# A minibinder against the helical face of a Roadblock/LAMTOR2 protein

The surface covered by this binder was mostly one helical face, with hydrophobic side chains in the middle and positive charges around the rim, some from neighbouring strand and loop. It belonged to our target, a Roadblock/LAMTOR2 domain-containing protein from Nitrospirota. None of these binders was made or tested, and every structure and outcome was computed.

Target sequence: MPFSDILKEVVHGTEGALGALIVGLDGIPVEEYSVNKETDLQSMTVEFSSLLKEIEKGSQAAQLGTTREVTVIAEKAMIMLRRLNEEYFFVLIINPDGNFGKGRFLLRMSVPKLLKEF

Starting binder: SSEAAREKAALAKIVRELIEEAKEKGAPKTFIRDQEESLDYPVNNGNAEEAVELLKELVSVLRDESA

The binder had 67 residues, so any higher residue number here belongs to the target. Its second and third helices lay over the target's Phe105 and Met109, and its acidic residues reached toward the rim. Each design was compared with the best so far, which I will call the template.

## The polar contacts of helix 2

When Asp34 to Asn and Glu37 to Ile were applied, contact with the target was predicted to weaken sharply. Asp34 had formed salt bridges with the target's Arg68 and Arg82, and Glu37 with Arg108. Without them, the binder could not be placed reliably. Removing two negative charges opposite three arginines was the likely cause, though their shares could not be separated.

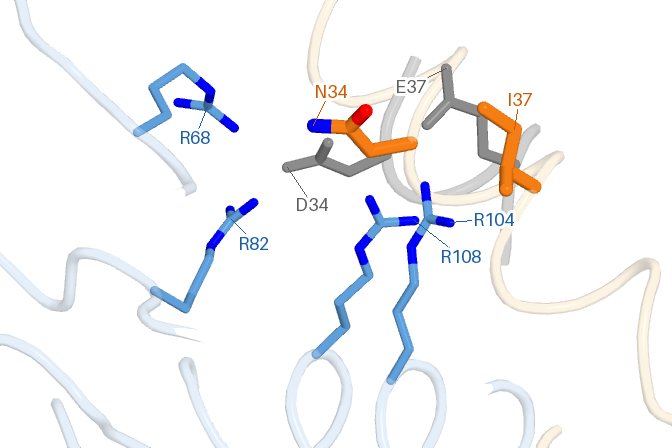
Asp34 to Asn and Glu37 to Ile are laid onto the earlier pose, with old side chains gray, new ones orange, and target Arg68, Arg82, Arg104 and Arg108 blue. Throughout, dashed lines are the polar contacts of just the one model drawn; the discussion ignores those that don't recur across predictions.

Tyr41 to Lys rendered the modelled binder far less sticky toward the target. The tyrosine had hydrogen-bonded to the target's Asn99 and rested against Gly101 and Lys102, whereas the lysine design found no dependable fit. It probably suffered from losing the ring and bringing a positive charge beside Lys102.

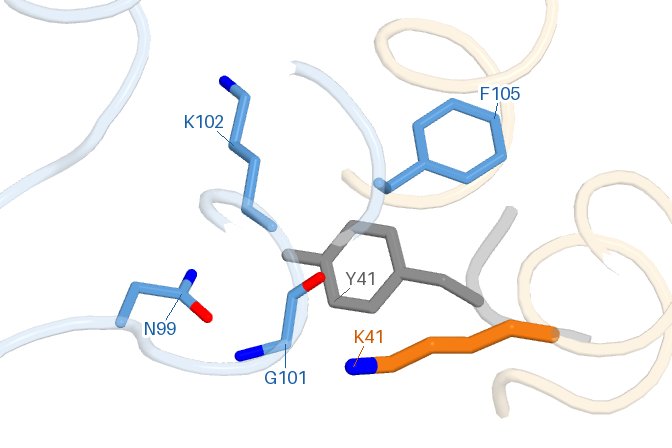
Tyr41 to Lys is shown with target Asn99, Gly101, Lys102 and Phe105.

## Helix 3 and the loop before it

Under Glu57 to Ile and Leu58 to Val, predicted binding was far better, and this design became the template. Position 57 traded a salt bridge with the target's Lys113 for packing against Met109, while Val58 kept leucine's contacts with Phe105 and Met109. Elsewhere, binder Phe31 met Pro112, Thr30 left Arg68, and Asp64 lost its bridge to Lys116. Covering more hydrophobic surface may have outweighed the lost ion pairs, but neither change could take the credit alone.

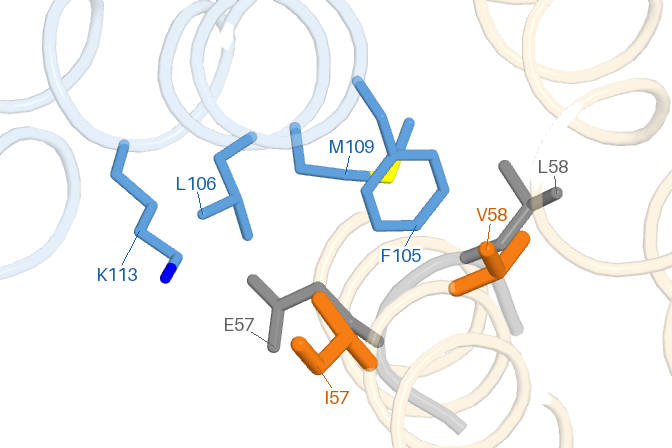
Glu57 to Ile and Leu58 to Val are shown with target Phe105, Leu106, Met109 and Lys113.

When Gly46 to Pro was applied, binding was expected to strengthen, and the change was kept. Neither residue made lasting contact with the target from this loop, so contacts did not explain the gain. Proline restricts the backbone and may have steadied the link between the two helices.

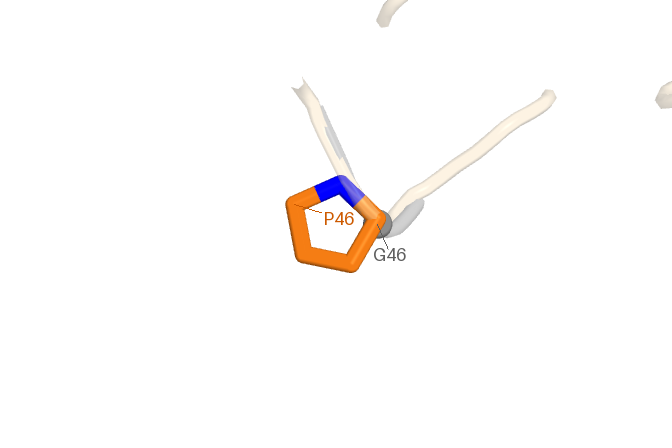
Gly46 to Pro is shown with no target residue close enough to draw.

## The Phe105 patch and its charged neighbours

Ser38 to Gly and Glu50 to Lys made the binder far less sticky in the prediction. Ser38 on helix 2 had touched the target's Phe105, and Glu50 on helix 3 had paired with Lys102. No convincing complex remained. Glycine could have loosened its helix, and the reversed charge could have repelled Lys102.

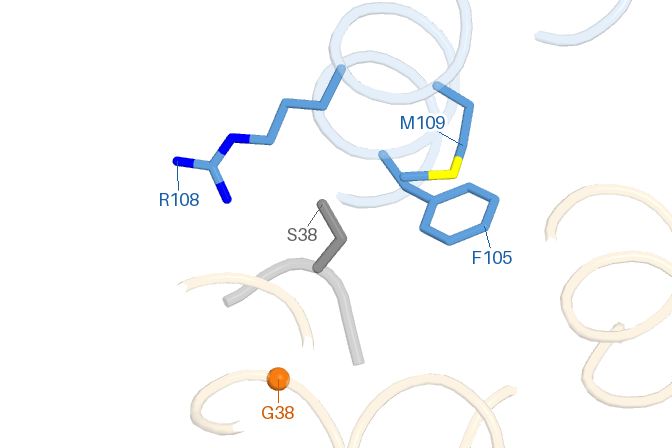
Ser38 to Gly is laid onto the earlier pose beside target Phe105, Arg108 and Met109.

Under Glu37 to Gln, computed binding was essentially unaffected, and the template stayed. In this template the glutamate only grazed the target's Arg108, and glutamine did the same. The charge at position 37 apparently contributed little.

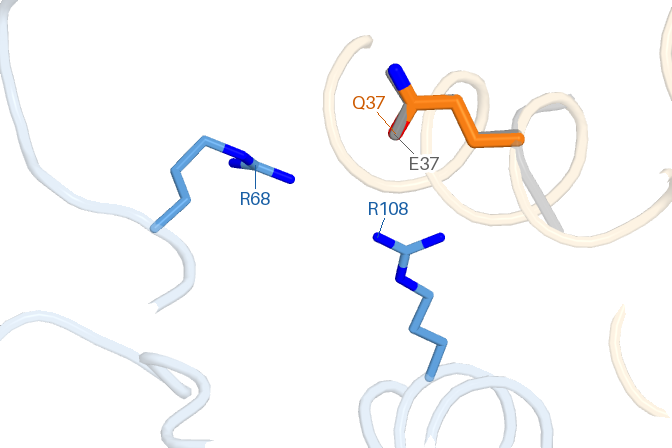
Glu37 to Gln is shown with target Arg68 and Arg108.

When Pro46 to Gly and Val58 to Gln were applied, the predicted hold on the target weakened greatly. Val58 had sat against the target's Phe105 and Met109, and now the binder's position became uncertain. The design gave up the helpful loop proline, and probably paid again for putting a polar amide into a hydrophobic patch.

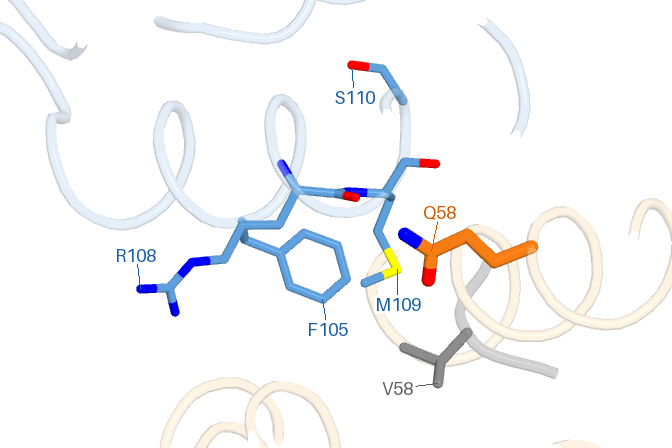
Val58 to Gln is laid onto the earlier pose near target Phe105, Arg108, Met109 and Ser110.

Ser38 to Phe and Pro42 to Trp left the modelled binder much less sticky. Both small helix 2 residues had fitted against the target's Phe105, and their replacements yielded no trustworthy arrangement. Two large rings likely filled the space that the target's own ring needed.

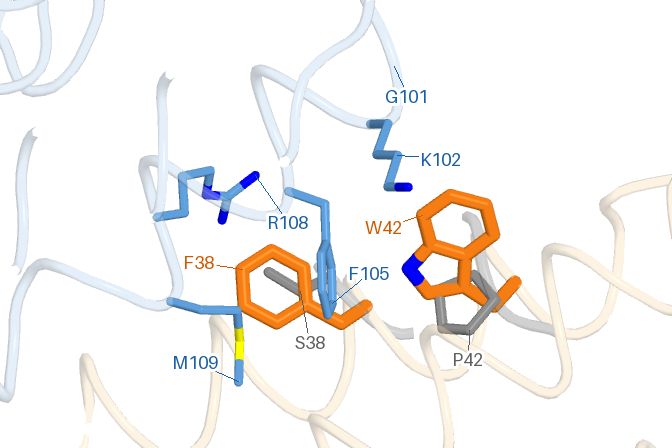
Ser38 to Phe and Pro42 to Trp are shown with target Gly101, Lys102, Phe105, Arg108 and Met109.

Under Arg33 to Asn and Leu54 to Tyr, predicted binding was far worse. Arg33 on helix 2 had leaned on the target's Arg68 despite their like charges, and Leu54 on helix 3 had touched Phe105. The new contacts could not be read with confidence. I suspected crowding by the tyrosine, but this pair did not isolate it.

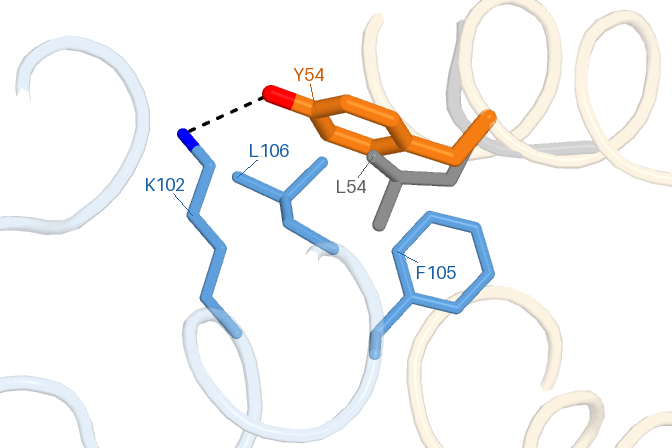
Leu54 to Tyr is shown with target Lys102, Phe105 and Leu106.

## The binder's margins and central face

When Pro28 to Ser and Ser66 to Leu were applied, binding was expected to strengthen, and both entered the template. Position 28 lay in a loop and position 66 at the end of helix 3, and neither steadily touched the target before or after. Contacts offered no explanation, although an effect on the binder's own fold was possible.

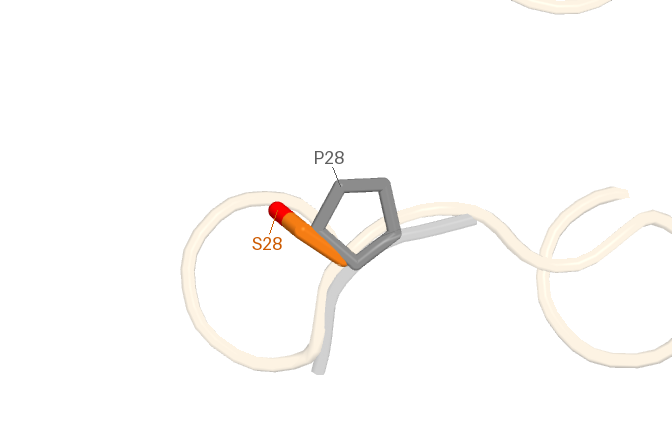
Pro28 to Ser is shown with no target residue within drawing range.

Pro42 to Met rendered the binder far less sticky in the calculation. Proline had nestled against the target's Phe105, but with methionine no reliable complex emerged. Like the earlier tryptophan, this longer side chain may simply have had no room.

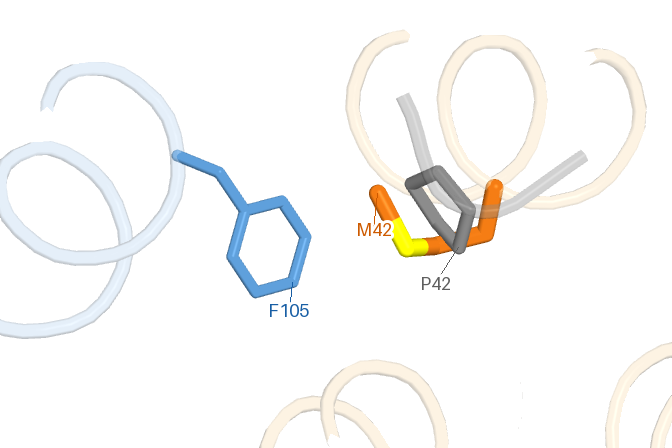
Pro42 to Met is shown with target Phe105.

Under Asp64 to Trp, computed binding was worse. Near the end of helix 3, aspartate had only brushed the target's Lys116, while tryptophan lay against both Pro112 and Lys116. The added contact did not account for the decline. Losing an acid near a positive rim, or leaving a large ring partly exposed, might have done so.

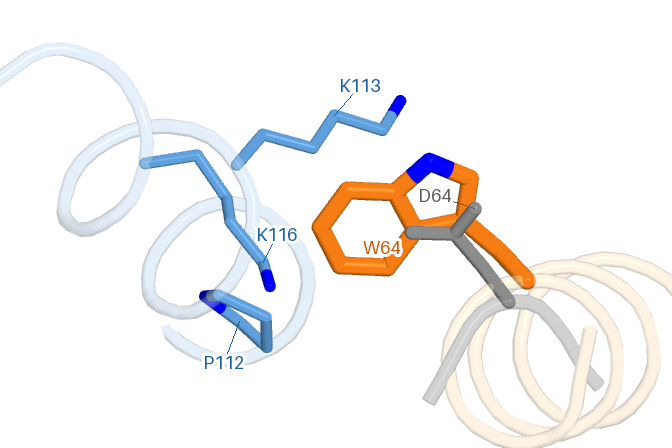
Asp64 to Trp is shown with target Pro112, Lys113 and Lys116.

When Arg33 to Gln and Ile57 to Leu were applied, binding was predicted to persist about unchanged, and neither was kept. Gln33 still touched the target's Arg68, now without repulsion, and binder Asp34 gained contact with Arg108. Ile57 had by now reached both Phe105 and Met109, whereas leucine reached only Met109. Small gains and losses may have cancelled.

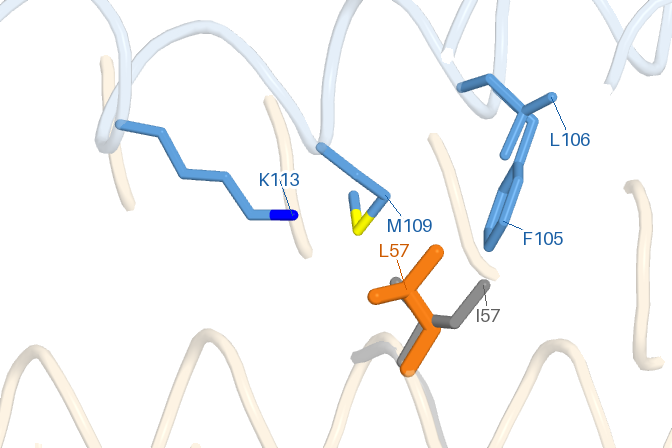
Ile57 to Leu is shown with target Phe105, Leu106, Met109 and Lys113.

Leu54 to Trp made the modelled binder much less sticky. Leucine had fitted against the target's Phe105, and tryptophan left the binder without a well-defined seat. Together with the earlier tyrosine design, this suggested that position 54 could not accommodate a large aromatic ring.

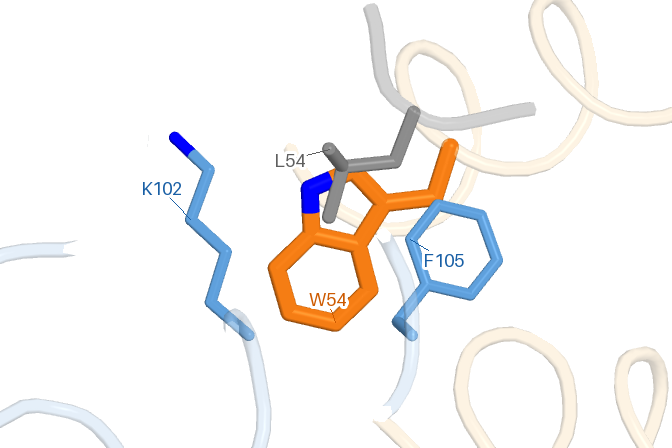
Leu54 to Trp is shown with target Lys102 and Phe105.

## The salt bridges at the rim

Under Glu50 to Arg and Val61 to Ala, predicted binding was far worse. Glu50 had paired with the target's Lys102, and Val61, further along helix 3, had covered Met109. No secure placement survived. Both designs that reversed the charge at position 50 fared badly, but each carried another change, here one that shrank a hydrophobic side chain.

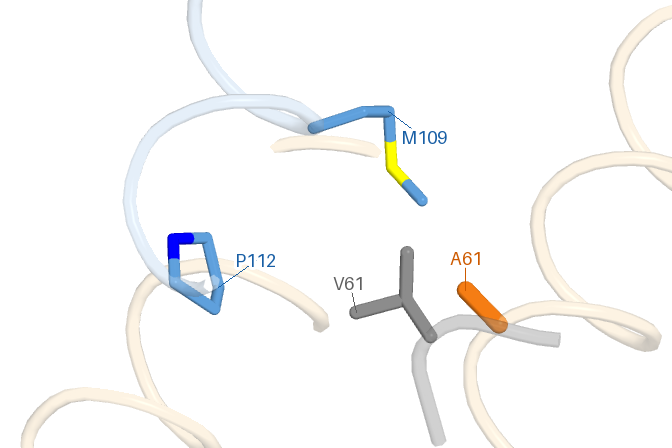
Val61 to Ala is shown with target Met109 and Pro112.

When Asp34 to Ile was applied, contact with the target was expected to weaken severely. Aspartate had bridged the target's Arg68 and Arg82, despite the nearby Glu69, whereas isoleucine lay against Arg108, Val111 and Pro112. Binder Glu37 picked up Arg82 and Arg108, but Tyr41 lost Phe105, Glu50 lost Lys102, and Ile57 lost Met109. Such distant losses suggested that Asp34 had held the whole binder in register.

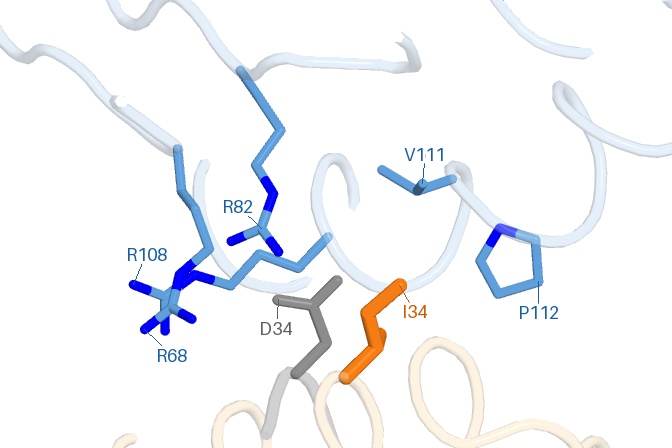
Asp34 to Ile is shown with target Arg68, Arg82, Arg108, Val111 and Pro112.

## The Met109 patch and the ends of helix 2

Gln35 to Ile and Val58 to Phe rendered the binder less sticky in the prediction. On helix 2, Ile35 pressed against the target's Met109, which glutamine had scarcely reached, and Phe58 kept valine's contacts with Phe105 and Met109. The target's Lys102 lost binder Glu50 and met Tyr41, Glu53 and Leu54 instead. A rigid ring may have shifted the fit, or the branched isoleucine may have suited its helix poorly.

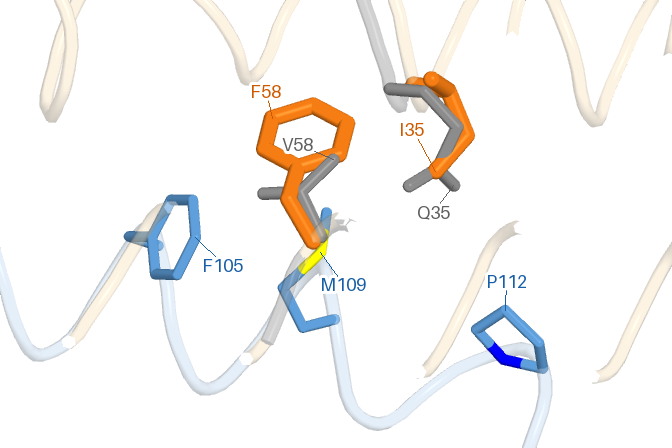
Gln35 to Ile and Val58 to Phe are shown with target Phe105, Met109 and Pro112.

Under Ala27 to Leu and Asn44 to Gly, computed binding was about the same, so the template stood. Neither the loop position 27 nor position 44 on helix 2 held a steady target contact in either design. Binder Glu65 gained contact with Pro112 and a salt bridge to Lys116, with no evident benefit.

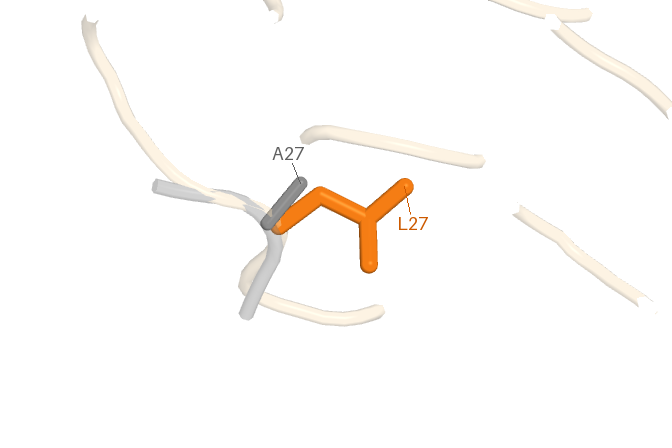
Ala27 to Leu is shown with no target residue near enough to include.

When Val58 to Met was applied, binding was predicted to strengthen, and this design became the template. Methionine touched the target's Phe105 and Met109, as valine had. Binder Gln35 also settled against Met109, and Tyr41 gained a hydrogen bond to the backbone of Lys102. A flexible, nonpolar chain probably filled this space in a way that short valine, polar glutamine and rigid phenylalanine could not.

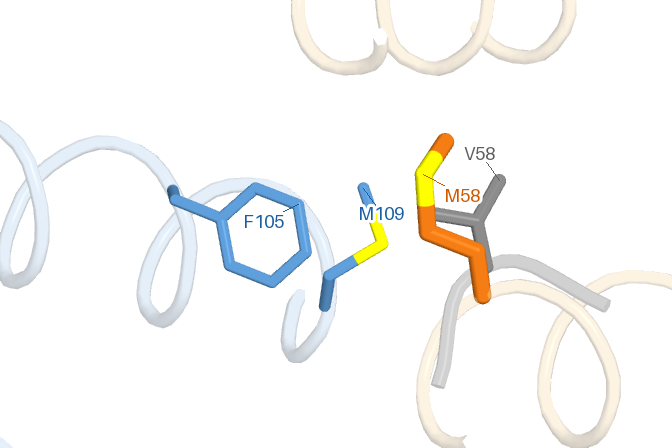
Val58 to Met is shown with target Phe105 and Met109.

## The whole interface

That design was the best overall, with a confidently modelled interface and far better predicted binding than the start. Relative to the start, it carried Pro28 to Ser, Gly46 to Pro, Glu57 to Ile, Leu58 to Met and Ser66 to Leu.

Final binder: SSEAAREKAALAKIVRELIEEAKEKGASKTFIRDQEESLDYPVNNPNAEEAVELLKIMVSVLRDELA

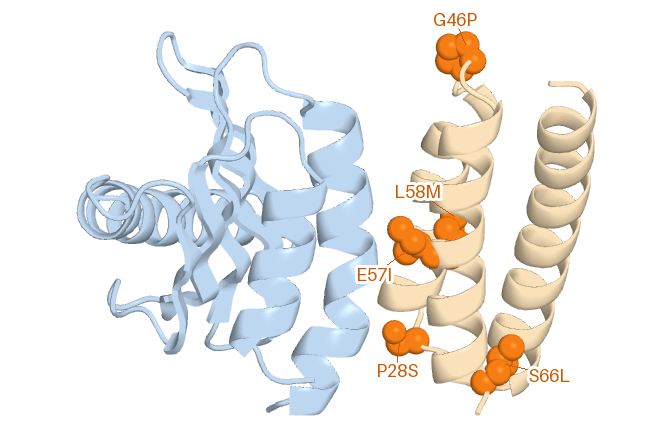
The final complex shows the target in pale blue and the binder in pale orange, with side chains that differ from the start as orange spheres.

So what did this target want? The predictions favored a close hydrophobic fit over its Phe105 and Met109, supplied by binder Leu54, isoleucine or leucine at 57, Met58 and Val61, with compact Ser38 and Pro42 leaving room for the ring. Around that centre they favored Asp34 facing the target's Arg68 and Arg82, Tyr41 beside Asn99 and Lys102, and probably an acid at 50 opposite Lys102. Positions 33 and 37 tolerated glutamine. Away from the interface, Pro46 helped, as did Ser28 and Leu66 as a pair.

The predictions argued against bulky replacements at binder positions 42, 54 and 64, a hydrophobic residue at 34, and lysine at 41. Less certainly, since these came in paired changes, they also disfavored a positive charge at 50, glycine or a large ring at 38, and a polar or aromatic side chain at 58.